Target, bacterial riboflavin kinase: MTVTSRVVHGSKHGRSIGYPTVNLAVTDAVRAAFKEYGVYAVCAMVRGEAYCGALFWGVRSLFIEMDPVCEISLLDFSGDVYGEQVSVEVIQRIRPAVTVVDKDELKQLIKKDIQDAQKAYDLFRS

Starting minibinder: SRREIIRVMKELNKRYGFSEILKLSDKEQARVLLRAVKSVHREIYGDDDDDDVDDDELEKYYNNPTFRKNFEIVKKELESGEPIEVF

Here is the predicted structure of the unmutated complex.
Amino acid sequence: MTVTSRVVHGSKHGRSIGYPTVNLAVTDAVRAAFKEYGVYAVCAMVRGEAYCGALFWGVRSLFIEMDPVCEISLLDFSGDVYGEQVSVEVIQRIRPAVTVVDKDELKQLIKKDIQDAQKAYDLFRS
Amino acid sequence: SRREIIRVMKELNKRYGFSEILKLSDKEQARVLLRAVKSVHREIYGDDDDDDVDDDELEKYYNNPTFRKNFEIVKKELESGEPIEVF
Repeated sequence: MTVTSRVVHGSKHGRSIGYPTVNLAVTDAVRAAFKEYGVYAVCAMVRGEAYCGALFWGVRSLFIEMDPVCEISLLDFSGDVYGEQVSVEVIQRIRPAVTVVDKDELKQLIKKDIQDAQKAYDLFRS
Repeated sequence: SRREIIRVMKELNKRYGFSEILKLSDKEQARVLLRAVKSVHREIYGDDDDDDVDDDELEKYYNNPTFRKNFEIVKKELESGEPIEVF
């Protein structure tokens, strides 16, 4: 299953944890593509190149309920792609969405998500 | 969740002090609580936005059911003294 969306401004937590993060506009196509909140292993096509990614579909809000975001942590990616279109092929759902209350907890989750996404990605590409 | 309440109350006390918050009107207590929530969110996710809460944003969330539930829990904790483990 593949969905395409445009890169928008998002949080900068990926810079501090060593995994560049790409935020995608939450379109009707994105909402239709991801039926459950969670983290997904994905193949992201960025500027014609394939990258392993951990895609977060869910709410990043704390204490209040806000709109969901679509954020992809990319392995081995560098560059600024704001405003560009990114195509995402979903490999599998890794885990449900969970609430974090501090930055270290977020870092540990993203590190594990990337490891799990890489395992799924390697099998998918083999 | 309880974890969210504790984390936000810790930030609230750090920024204002519980005794000062108790002197505020109900709506102003809600405003400073929202500022603390935004500050915690920025700490975790590195948002560029400041934590200012204007009247429009306050009206947006003041009657939100999830916010009201959590706000009432915070008010009870504030009135009961210092129930939070870490200050």

All structures and binding effects here are computed, not measured.

## Variant 1: I44W

I44W is worth a look, because it is predicted to impair binding severely. Binder Ile44, on helix 3, nestles against target Val100, Val101, Asp102 and Leu106. With tryptophan there is no reliable pose, probably because the ring is too bulky for that site. The starting design remains the parent sequence.

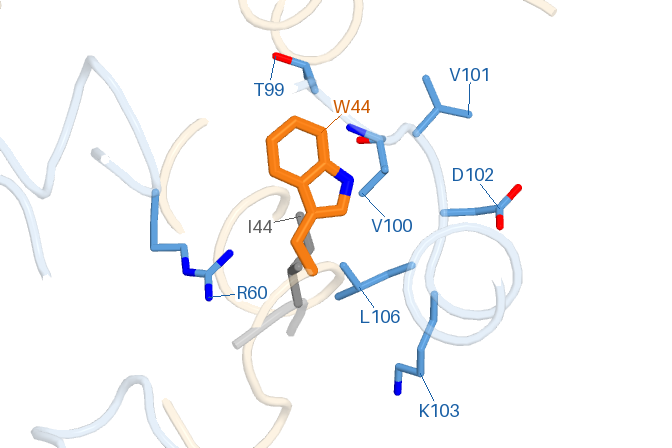
I44W near target Arg60, Thr99 to Lys103 and Leu106, with the old side chain gray, the new one orange and target residues blue. These views use one predicted model apiece and draw its polar contacts as dashes; the description keeps to bonds found in a majority of the models.

## Variant 2: Y45D

Given Y45D, the binder is expected to bind far worse. Its Tyr45, on helix 3, forms backbone hydrogen bonds with target Lys12 and His13 and lies against His13, Arg60 and Leu106. The variant cannot be placed confidently. Aspartate has the same backbone, so the ring's packing may be what holds those bonds in register.

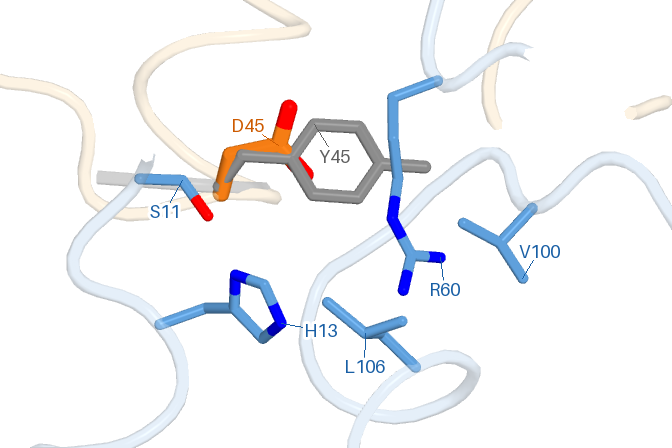
Y45D overlaid on the parent pose, near target His13, Arg60 and Leu106.

## Variant 3: V37L and T66I

The model's verdict on V37L with T66I: essentially unaltered binding. On helix 3, binder Val37 touches target Phe63, while leucine also reaches Leu62 and Ile64. On helix 5, binder Thr66 only grazes that loop, while isoleucine rests on target Glu65. The added contact brings no net gain, and the pair is not kept.

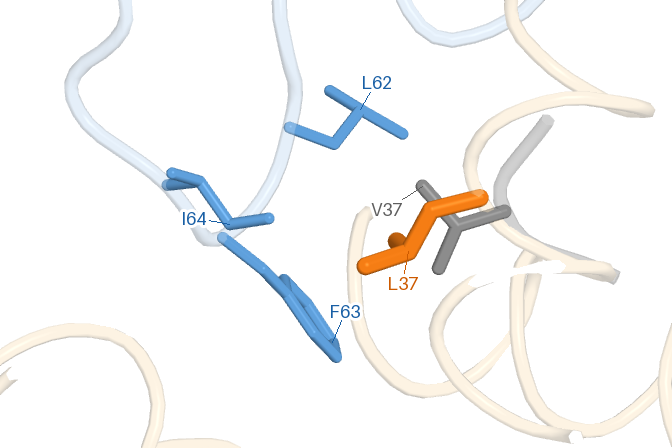
V37L beside target Leu62, Phe63 and Ile64.

## Variant 4: L33A and Y61Q

The L33A, Y61Q variant is a keeper, predicted to bind better. Binder Ala33, on helix 3, gives up leucine's contact with target Phe63. On helix 4, Gln61 keeps tyrosine's contact with target Ile64 and adds a hydrogen bond to the Glu65 backbone.

Elsewhere, binder Glu4 trades packing on target Leu62 for a hydrogen bond to Ser61, binder Asn64 meets target Glu65, and binder Leu34 leaves target Ile64. Glutamine's amide plausibly suits the exposed loop backbone, but neither substitution is tested alone. This becomes the parent sequence.

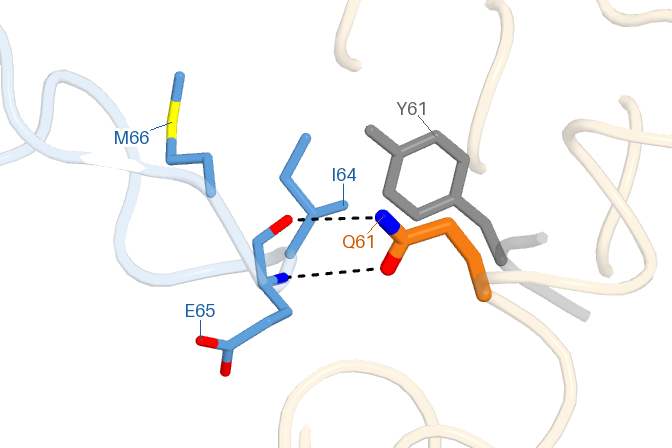
Y61Q beside target Ile64, Glu65 and Met66.

## Variant 5: T66I

T66I leaves the binder's predicted hold about as it was. Binder Thr66 now touches target Ile64, and isoleucine adds Glu65. However, binder Gln61 slips off target Ile64, and binder Glu4 loses its bond to the target's Phe63 backbone. These changes may cancel out, and threonine stays.

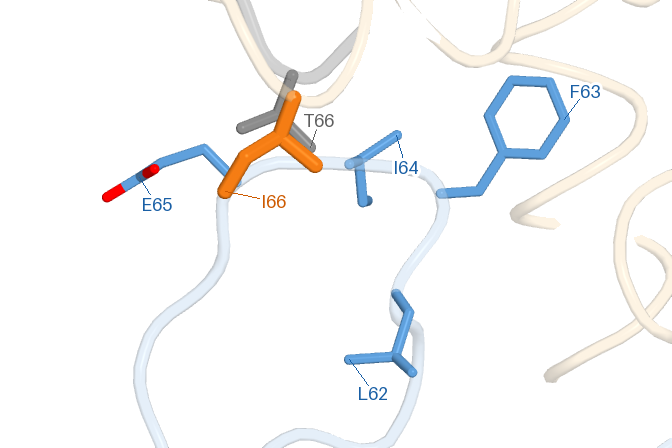
T66I beside target Leu62 to Glu65.

## Variant 6: I44V

I44V versus the parent sequence: predicted to be roughly equivalent. Valine loses target Val100 but retains Val101, Asp102 and Leu106. Binder Glu4 picks up target Thr99 and Val101 as binder Arg3 leaves Val101. A smaller branched side chain seems adequate here, though Ile44 is retained.

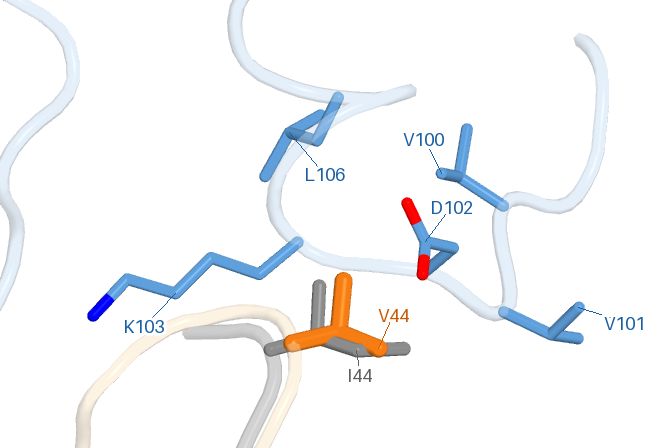
I44V against target Val100 to Lys103 and Leu106.

## Variant 7: H41I

H41I deserves a look, because it sharply impairs modelled binding. Binder His41, on helix 3, lies against target Arg60, and isoleucine leaves no trustworthy pose. A flat, polar ring probably suits the arginine and its nearby backbone better than a branched hydrocarbon does.

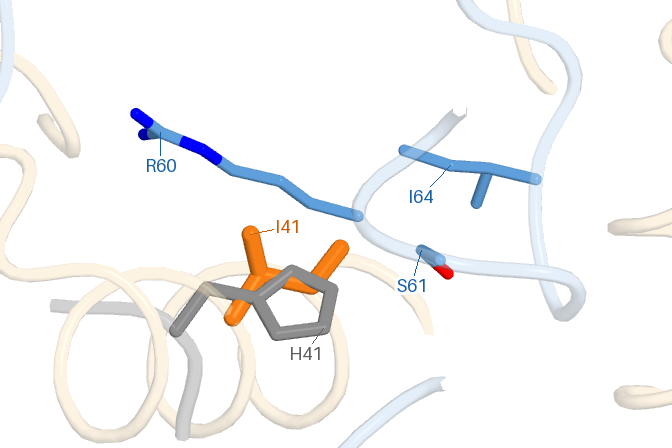
H41I overlaid on the parent pose, near target Arg60, Ser61 and Ile64.

## Variant 8: E4R

With E4R, the binder is predicted to bind worse. Its Glu4, on helix 1, hydrogen-bonds to target Ser61 and the backbone of Leu62 and Phe63. Arginine keeps only the Leu62 bond and leans on Leu62 and Thr99.

Binder Val40 and His41 gain contacts, but its Gln61 and Asn64 lose their links to target Glu65, and its Val37 leaves target Ile64. Replacing a hydrogen-bond acceptor with a long donor appears to unsettle the modelled grip on this loop.

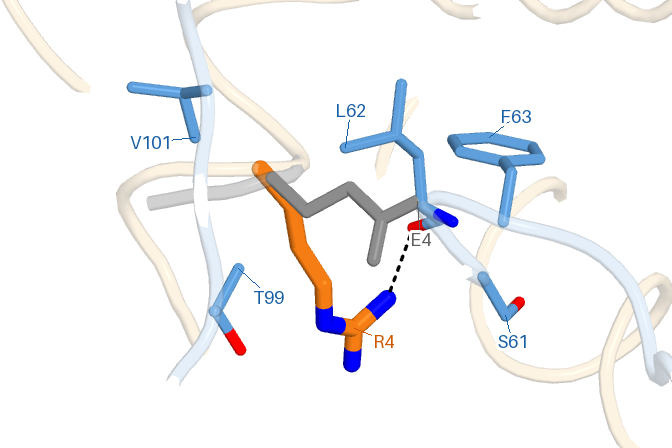
E4R near target Ser61, Leu62, Phe63, Thr99 and Val101.

## Variant 9: N70Y

Model output for N70Y: greatly impaired binding. Binder Asn70, on helix 5, hydrogen-bonds to the backbone of target Leu62 and Phe63. Tyrosine still touches Phe63 but makes neither bond, and binder Glu4 loses its bonds to target Ser61 and Leu62. Extra packing nearby apparently cannot replace these polar contacts.

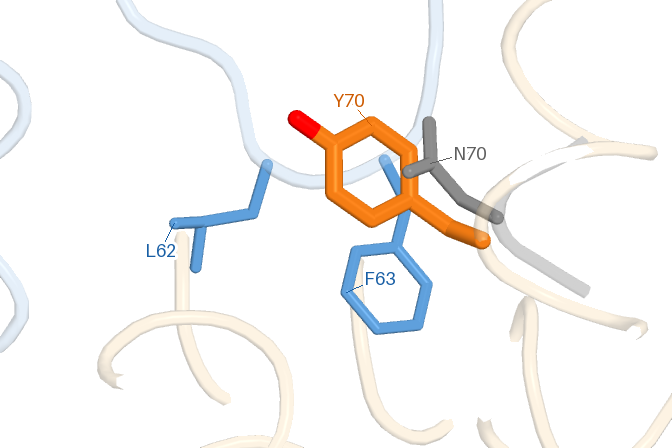
N70Y beside target Leu62 and Phe63.

## Variant 10: I44M and N64Y

The I44M, N64Y variant is one to drop, with far worse predicted binding. In the parent, binder Ile44 sits in the target's Val100/Leu106 patch, and Asn64, in a binder loop, touches target Glu65. The variant has no dependable pose. Flexible methionine, bulky tyrosine or both could be responsible.

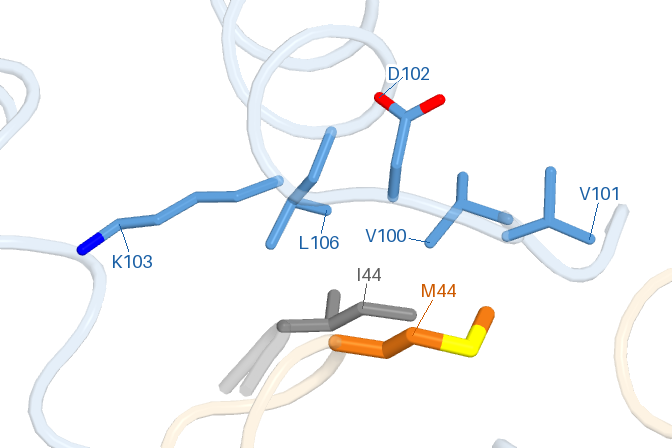
I44M overlaid on the parent pose, near target Val100 to Lys103 and Leu106.

## Variant 11: F67V

F67V leaves the computed hold much looser. Binder Phe67, on helix 5, packs against target Phe63, and with valine the binder's placement becomes uncertain. Valine is probably too short to replace the contact between these aromatic residues.

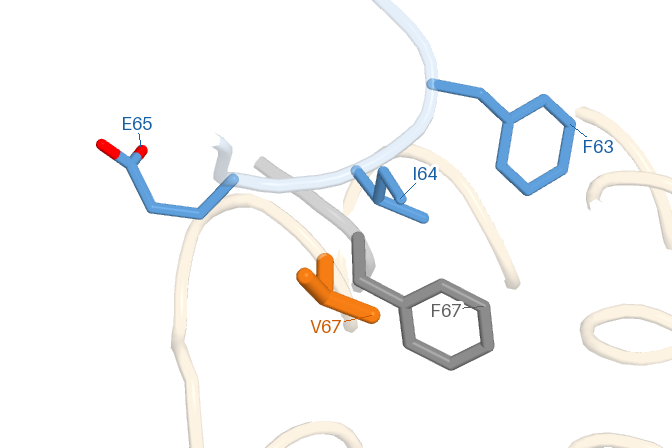
F67V overlaid on the parent pose, near target Phe63, Ile64 and Glu65.

## Variant 12: R3F and H41F

R3F with H41F versus the parent sequence: predicted to be far weaker. Binder Arg3, on helix 1, forms a salt bridge with target Glu105 and rests on Val101, whereas phenylalanine merely brushes Val101. Binder Phe41 keeps target Arg60 and adds Met66. The lost charge pair is a plausible cause, but losing histidine's polarity could matter too.

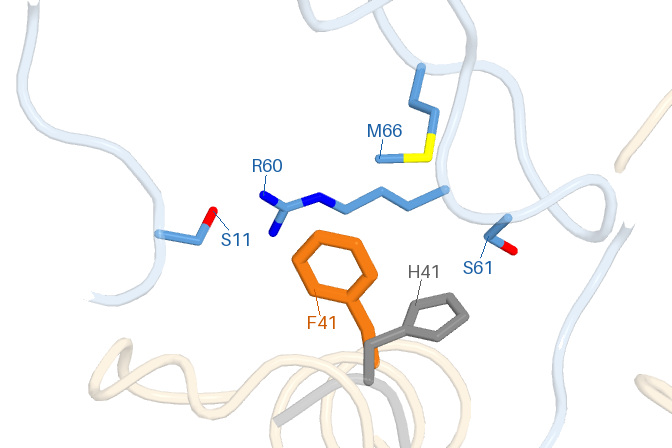
H41F near target Ser11, Arg60, Ser61 and Met66.

## Variant 13: V37L

V37L merits a look, because it is predicted to improve binding. Leucine touches target Phe63 and Ile64 just as valine does, while binder Phe67 gains target Ile64 and binder Glu4 gains target Thr99. The longer side chain may fill the space more snugly. Its lack of benefit in variant 3 could reflect the accompanying T66I or the earlier parent. This is the new parent sequence.

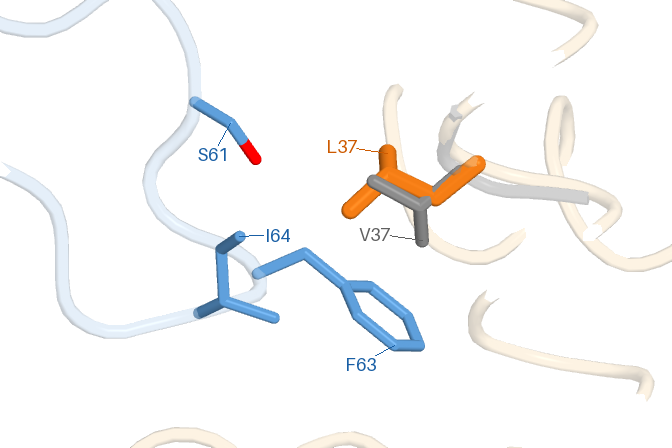
V37L beside target Ser61, Phe63 and Ile64.

## Variant 14: S19K

Given S19K, the binder is expected to bind much the same. Neither serine nor lysine at this helix 2 position makes lasting contact with the target, which fits the outcome. Ser19 stays.

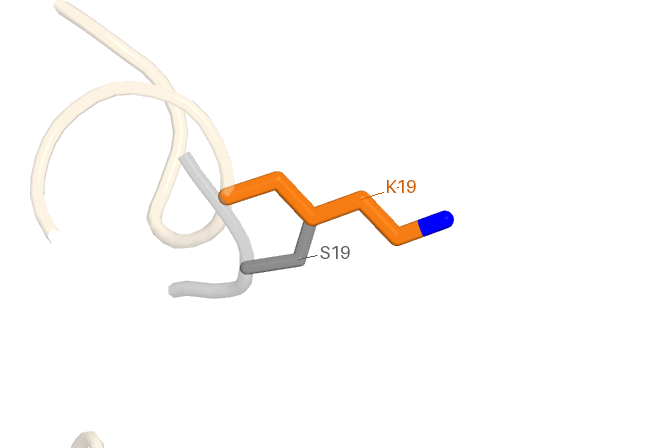
S19K, with no target residue close enough to draw.

## Variant 15: N64S

The prediction for N64S: heavily impaired binding. In the current parent, binder Asn64 hydrogen-bonds to target Glu65. Serine gives no convincing pose. It is polar too, but may be too short to bridge the gap.

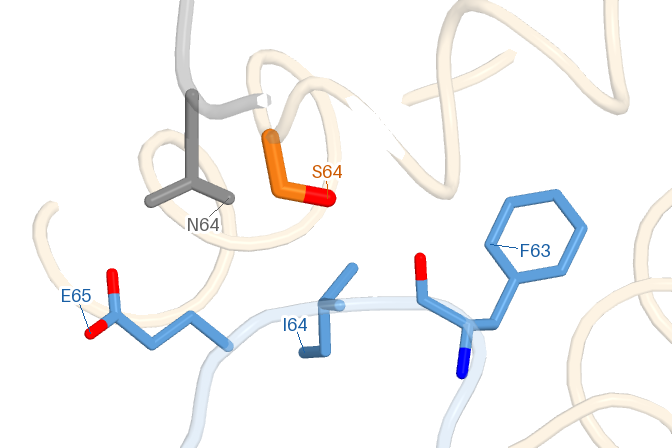
N64S overlaid on the parent pose, near target Phe63, Ile64 and Glu65.

## Variant 16: H41M and I44V

The H41M, I44V variant is a drop, expected to bind far worse. The binder shifts, so its Met41 leaves target Arg60 and Ser61 and its Val44 leaves the hydrophobic patch. Binder Tyr45 and Gln61 also lose their bonds to target Lys12 and Glu65, respectively. Since I44V alone is tolerated on the previous parent, suspicion falls on H41M or the combination.

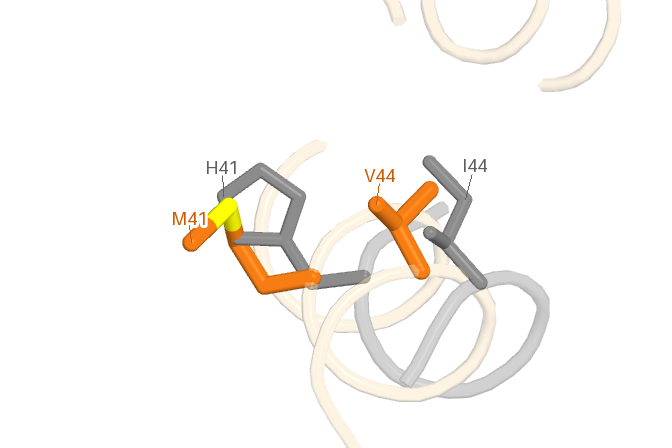
H41M and I44V, with the old binder overlaid on the new pose and no target residue close enough to draw.

## Variant 17: K76E

K76E leaves the predicted hold far looser than the parent's. Neither residue at this helix 5 position steadily touches the target. Binder Glu4 loses its bonds to target Ser61 and Leu62, although binder Val40 and His41 gain contacts. Direct contacts do not explain the result, and the charge reversal may act within the binder.

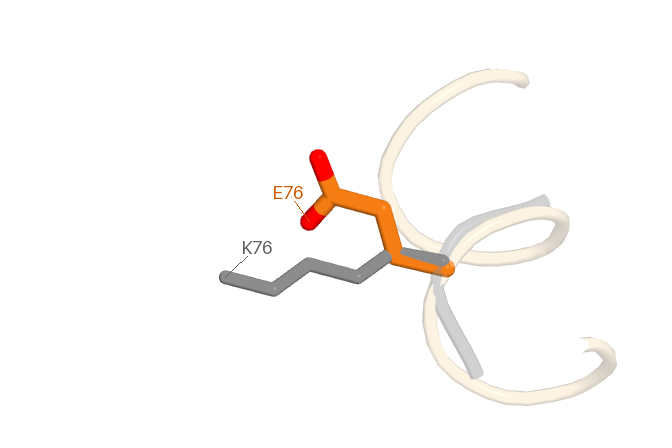
K76E, with no target residue close enough to draw.

## What this target wants

The best design is variant 13, which carries L33A, V37L and Y61Q and is predicted to bind far better than the start.

Final sequence: SRREIIRVMKELNKRYGFSEILKLSDKEQARVALRALKSVHREIYGDDDDDDVDDDELEKQYNNPTFRKNFEIVKKELESGEPIEVF

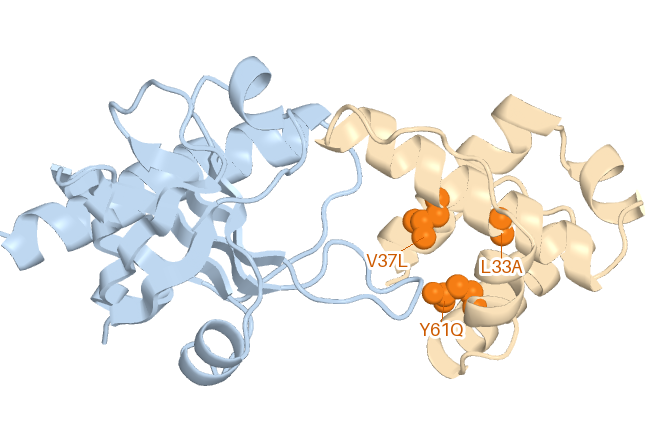
The final complex, with the target pale blue, the binder pale orange and the L33A, V37L and Y61Q side chains as orange spheres.

The predictions favor a binder that grips the target's Arg60 to Glu65 loop with both hydrophobic and polar groups. Binder Ile5, Val8, Leu37, Phe67 and Val74 surround target Phe63, with leucine preferred to valine at 37 and the aromatic ring retained at 67. Binder Glu4, Gln61, Asn64 and Asn70 supply the hydrogen bonds, many of them to the loop's backbone, while its His41 lies against target Arg60.

Beyond that loop, the predictions favor isoleucine or valine at binder position 44 for the patch around target Val101 and Leu106. They also support keeping binder Tyr45 against target His13 and, less certainly, binder Arg3 opposite target Glu105.

On the binder, they argue against extra bulk at 44 or 70, shorter side chains at 45, 64 or 67, replacing His41, and reversing the charge at 4 or 76, even though 76 lies outside the interface.